The target is the polymerase nucleotidyl transferase domain-containing protein.

Target sequence: MDKKYILDKLSQIDKNKYGIFEIGLFGSYAKDSADDDSDIDILVKLEFRKGMYQNFCELHKELEKSFNRKVDLIEKGTFDYKIKNNNVKEYKEKIKEEILGSVIYV

Starting minibinder sequence: MTLKELLEKLKKAKDAVKNNSDDVEELAEEILEAIKEKNKTESKTLINRLNFFAYFLLVFVLAKSEGIKLSDEEIEILIENLEDLLEVLEKMIN

Every structure and outcome here is a computed view of the interface, not a laboratory measurement.

Q: Could Glu33Ile, in the binder's helix 2, weaken the interaction with the target?

A: Unlikely; predicted binding stays similar. The glutamate hydrogen-bonds to target Asn85 and rests against target Val88, whereas isoleucine only grazes both. That hydrogen bond appears dispensable, and the starting sequence remains the working design.

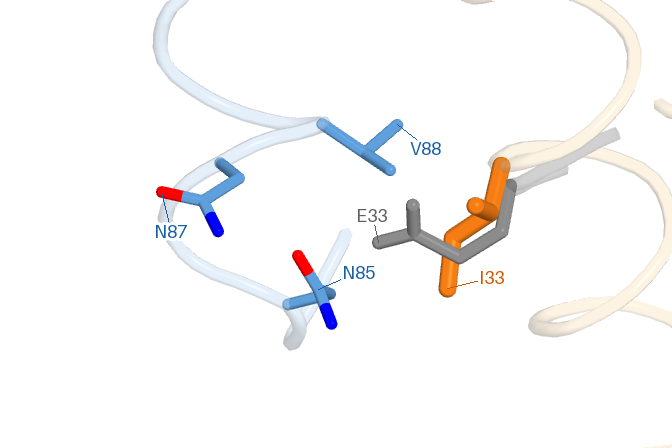
Glu33Ile is shown with the old side chain in gray, the new one in orange, and target Asn85, Asn87 and Val88 in blue. Throughout, dashed lines are the polar contacts of just the one model drawn; the description keeps to bonds found in a majority of the models.

Q: Suppose Leu62Glu were present in helix 3. Would this become a poorer binder?

A: No, it is predicted to be a better one. Leucine lies against target Tyr81 and Lys82. Glutamate still touches that lysine and adds a hydrogen bond to its backbone, suggesting that this loop rewards a polar partner. The edit joins the working design.

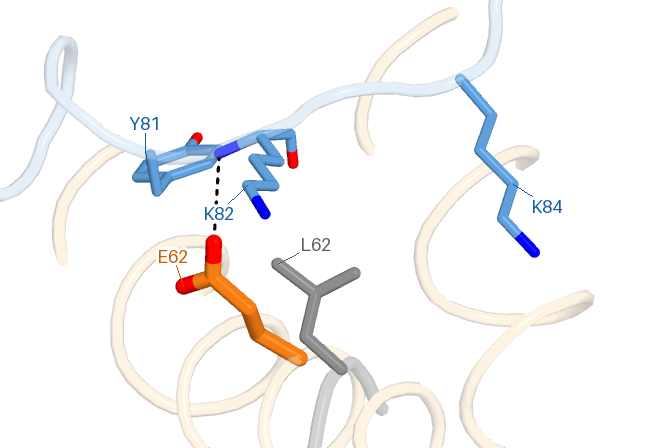
Leu62Glu is shown beside target Tyr81, Lys82 and Lys84.

Q: Is it true that Phe56Ile in helix 3, with Ile77Trp in helix 4, binds more poorly than the working design?

A: Yes, predicted binding is far weaker. Binder Phe56 touches target Phe48 and Met52, while isoleucine keeps only the first. Tryptophan at 77 meets the same target residues as before: Phe48, Arg49 and Lys50. Lost nonpolar contact or added bulk could be responsible, but the trial cannot separate them. Neither edit is kept.

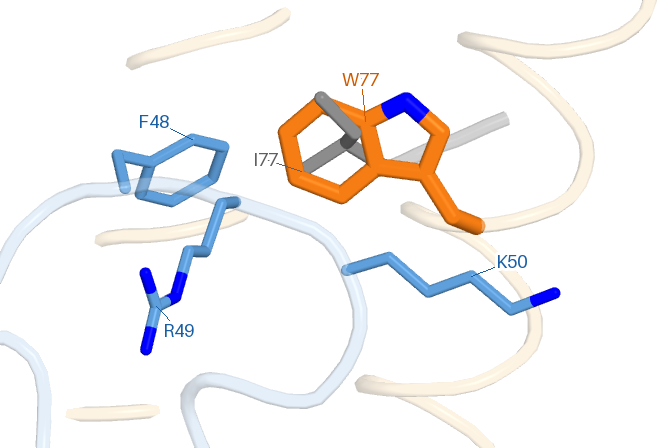
Ile77Trp is shown against target Phe48, Arg49 and Lys50.

Q: Is binding enhanced by Asn48Arg in helix 3?

A: No, it is predicted to be essentially unaltered. A hydrogen bond to target Asp72 becomes a salt bridge, and arginine also reaches target Ile74 on the same strand. The cost of ordering a long, charged side chain may offset these gains. Asparagine stays.

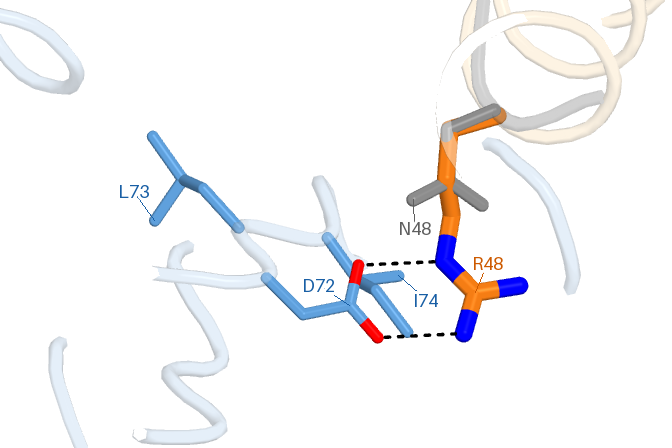
Asn48Arg appears alongside target Asp72, Leu73 and Ile74.

Q: Could Lys36Pro in helix 2 weaken the interaction?

A: Unlikely; modelled binding is about the same. Lysine leans on target Tyr91, while proline has no lasting contact with the target. Proline also tends to disrupt helices, so the contacts do not explain this tolerance. The edit is not carried forward.

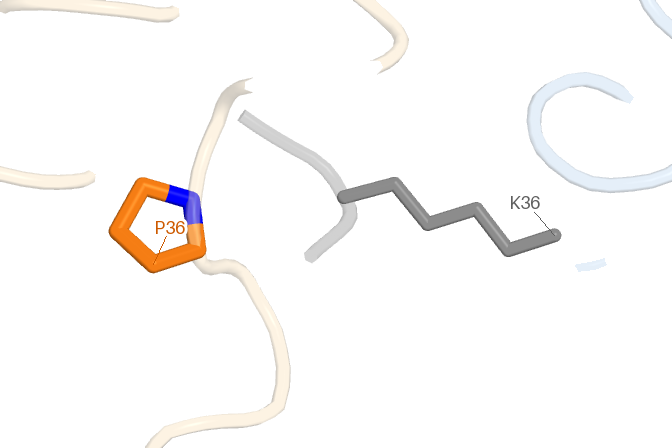
Lys36Pro is shown with the old binder laid onto the new pose and no target residue close enough to draw.

Q: Suppose helix 3 carried Asn51Ser and Glu62Pro. Would the binder be poorer?

A: Yes, it is predicted to be poorer. The shorter serine loses asparagine's hydrogen bond to target Lys92, and proline gives up glutamate's bond to the backbone of target Lys82. Either loss could matter, as could helix strain from proline. Both edits are dropped.

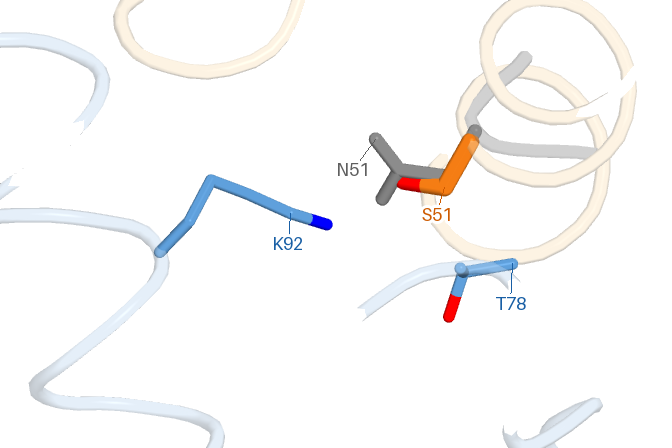
Asn51Ser is shown near target Thr78 and Lys92.

Q: Is it true that the Glu66Leu variant, altered in helix 3, binds more poorly than the working design?

A: Yes, computed binding is weaker. Glutamate forms a salt bridge with target Lys82, whereas the uncharged leucine finds no steady partner. The charge pairing seems useful here, and the binder keeps Glu66.

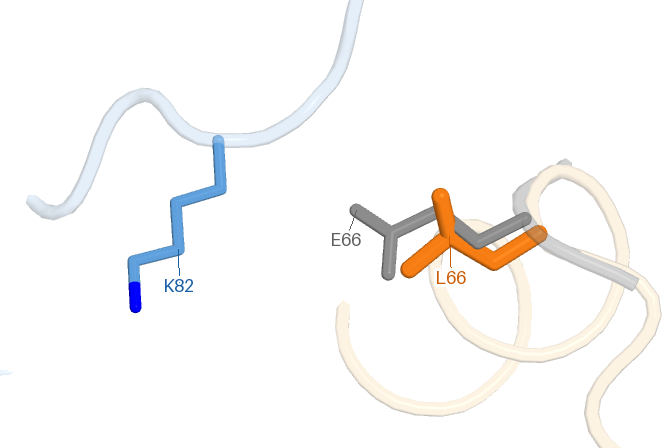
Glu66Leu is shown with target Lys82.

Q: Does Arg49Trp in helix 3 enhance binding?

A: No, predicted binding is diminished. Arginine both touches and hydrogen-bonds to target Tyr53. Tryptophan spreads across target Tyr53, Phe56, Cys57 and His60 but loses the hydrogen bond. A flexible, polar side chain may suit this target helix better than a rigid ring, even one that touches more of it. Arginine stays.

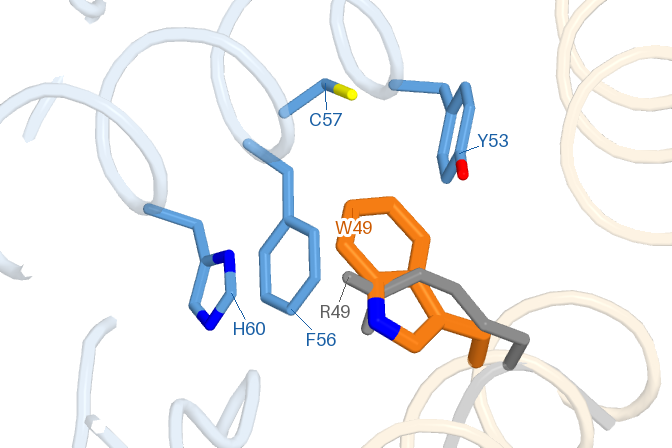
Arg49Trp faces target Tyr53, Phe56, Cys57 and His60.

Q: Could Tyr55Leu and Glu66Tyr, both in helix 3, weaken the interaction?

A: Yes, and the predicted loss is large. Leucine at 55 keeps tyrosine's contacts with target Gly77, Thr78 and Tyr81 but no longer reaches target Met52. At 66, the salt bridge to target Lys82 becomes a hydrogen bond. Losing that charge may contribute, as with Glu66Leu, and so may losing the broad ring at 55, but their shares are unknown. Neither edit is kept.

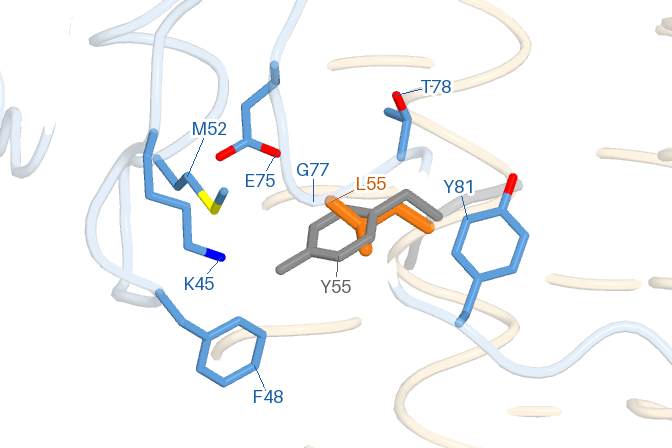
Tyr55Leu sits among target residues including Met52, Gly77, Thr78 and Tyr81.

Q: Suppose Phe52Val and Leu58Met were present in helix 3. Would this be a poorer binder?

A: No, the prediction is for a better one. Phenylalanine at 52 touches target Met52, Tyr53, Phe56, Glu75 and Thr78, and valine retains only target Phe56. Methionine at 58 meets target Tyr81 just as leucine does. Elsewhere, binder Lys36 gains contact with target Asn87 and Val88, while binder Arg49 loses its hydrogen bond to target Tyr53. The interface may settle differently, but the contacts do not clearly explain the gain, and neither edit can take sole credit. Both enter the working design.

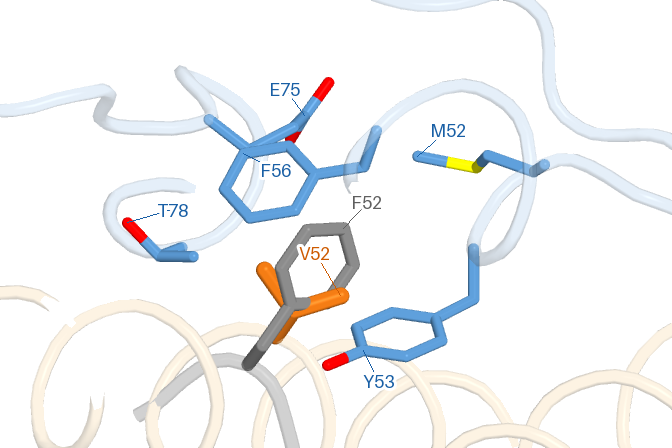
Phe52Val is shown with target Met52, Tyr53, Phe56, Glu75 and Thr78.

Q: Is it true that Glu29Gln in helix 2, with Arg49Val in helix 3, gives poorer binding than the working design?

A: Yes, modelled binding is weaker. Either residue at 29 only skims the target loop around Lys84. Valine at 49 touches target Tyr53 as arginine does, but binder Val52 loses contact with target Phe56. Together with Arg49Trp, this hints that arginine suits the position, though the edit at 29 may also contribute. Both are set aside.

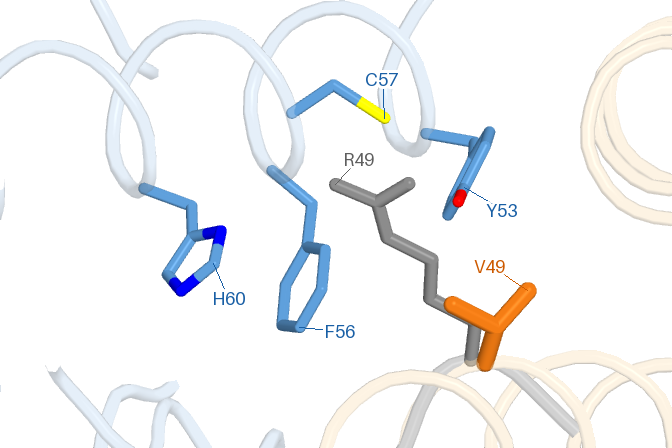
Arg49Val appears beside target Tyr53, Phe56, Cys57 and His60.

Q: Is binding enhanced by Leu85Gly in helix 4?

A: Yes, it is predicted to be enhanced. Leucine presses against target Tyr53, which glycine hardly reaches. Binder Arg49 trades its packing against that tyrosine for a backbone hydrogen bond to it, and binder Asn48 gains contact with target Phe56. Removing bulk may let this target helix sit more comfortably, although glycine usually makes its own helix less stable. The edit is carried forward.

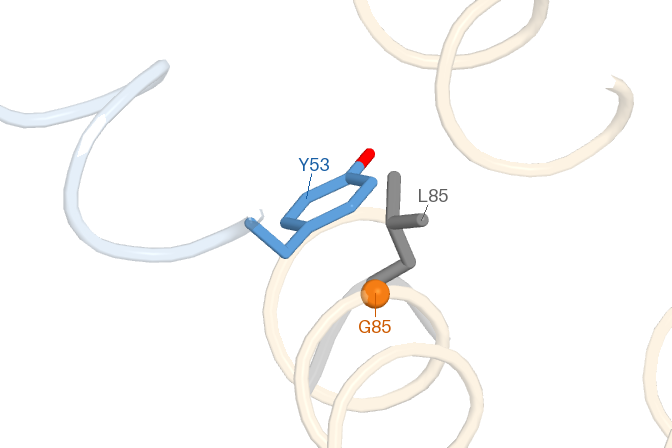
Leu85Gly is shown next to target Tyr53.

Q: Could Val88Met, in the binder's helix 4, weaken the interaction?

A: Unlikely; binding is expected to stay similar. Methionine keeps valine's contacts with target Tyr53 and Cys57 and extends to target Gln54. The extra reach toward a polar residue apparently adds little, so valine stays.

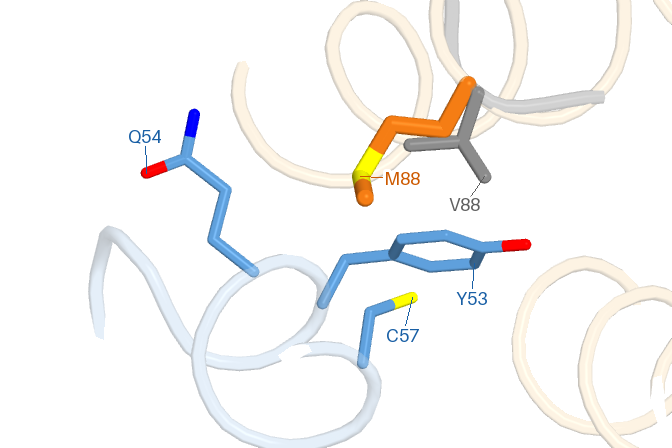
Val88Met lies near target Tyr53, Gln54 and Cys57.

Q: Suppose the binder's helix 3 carried Phe56Met. Would it become a poorer binder?

A: No, it is predicted to be about as good as before. Methionine preserves the contacts with target Phe48 and Met52 and adds target Tyr53, while binder Glu80 loses its bond to the backbone of target Gly51. A long nonpolar chain seems able to stand in for the ring, reaching target Met52 where the earlier isoleucine does not. Phenylalanine is retained.

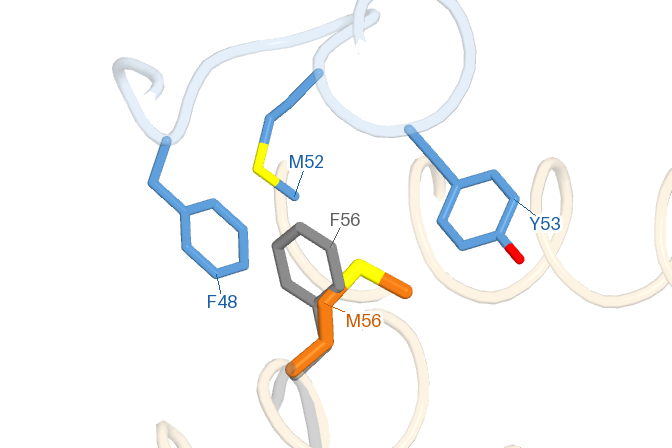
Phe56Met is shown against target Phe48, Met52 and Tyr53.

Q: Is it true that Lys44Tyr in helix 3, with Leu78Phe in helix 4, binds more poorly than the working design?

A: No, computed binding is comparable. Tyrosine replaces lysine's salt bridge to target Asp39 with a hydrogen bond and lies along target Asp39, Val71 and Asp72. Phenylalanine at 78 touches target Phe48, as leucine does. Broader contact may compensate for the lost charge, or the edits may offset each other. Neither is adopted.

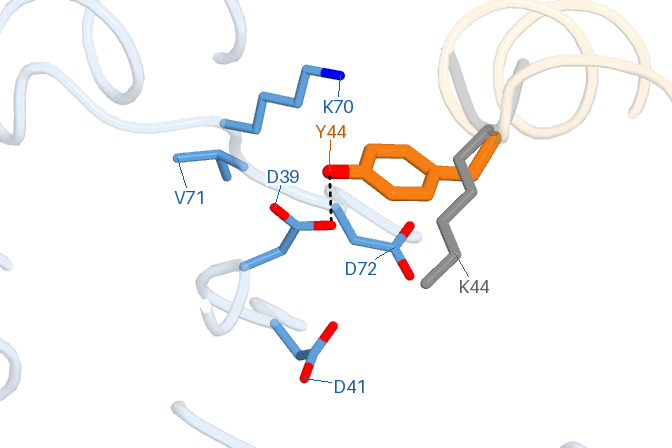
Lys44Tyr sits near target residues including Asp39, Val71 and Asp72.

Q: Does Glu33Ala in helix 2 enhance binding?

A: No, predicted binding is essentially unchanged. Glutamate rests on target Val88, while alanine only brushes it and target Asn85. As with Glu33Ile, this side chain seems to contribute little. The working design stays as it is.

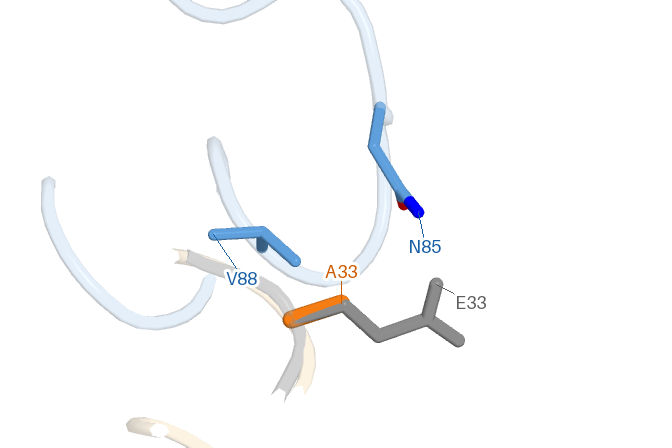
Glu33Ala is shown beside target Asn85 and Val88.

Q: Could Glu80Gln in helix 4 weaken the interaction?

A: Unlikely; modelled binding stays similar. Both side chains touch target Lys50 and hydrogen-bond to the backbone of target Gly51. A neutral amide can make that bond too, so the charge appears unnecessary. The edit is not taken up.

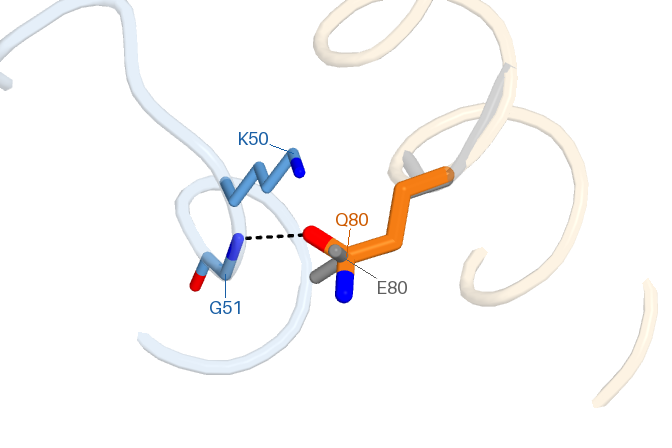
Glu80Gln is shown with target Lys50 and Gly51.

The best design overall carries Phe52Val, Leu58Met, Leu62Glu and Leu85Gly. It is predicted to bind far better than the start, with a confidently modelled interface.

Final sequence: MTLKELLEKLKKAKDAVKNNSDDVEELAEEILEAIKEKNKTESKTLINRLNVFAYFLMVFVEAKSEGIKLSDEEIEILIENLEDGLEVLEKMIN

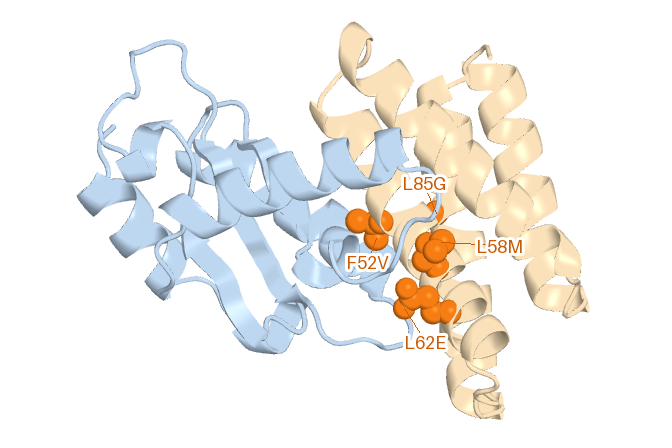
The whole final complex shows the target in pale blue, the binder in pale orange, and the side chains that differ from the start as orange spheres.

Against this target, the predictions favor an interface centered on binder helix 3 and flanked by helices 2 and 4. Binder Tyr55 spans target Met52, Gly77, Thr78 and Tyr81, while nonpolar binder residues at 56, 59, 77 and 78 gather around target Phe48. Phenylalanine or methionine serves at 56. Near target Tyr53, less bulk is favored at binder position 85, where glycine outdoes leucine, and valine at 52 does well when paired with methionine at 58.

Around this core, the predictions favor binder Arg49, a glutamate at 62 bonding to the backbone of target Lys82, and another glutamate at 66, although its salt bridge is not seen in the final model. Binder positions 33, 36, 48, 80 and 88 tolerate the edits tried without benefiting. The edits to avoid are Arg49Trp and Glu66Leu, along with the pairs Asn51Ser with Glu62Pro and Glu29Gln with Arg49Val. The largest predicted losses come from Phe56Ile with Ile77Trp and from Tyr55Leu with Glu66Tyr, both of which remove an aromatic contact with target Met52.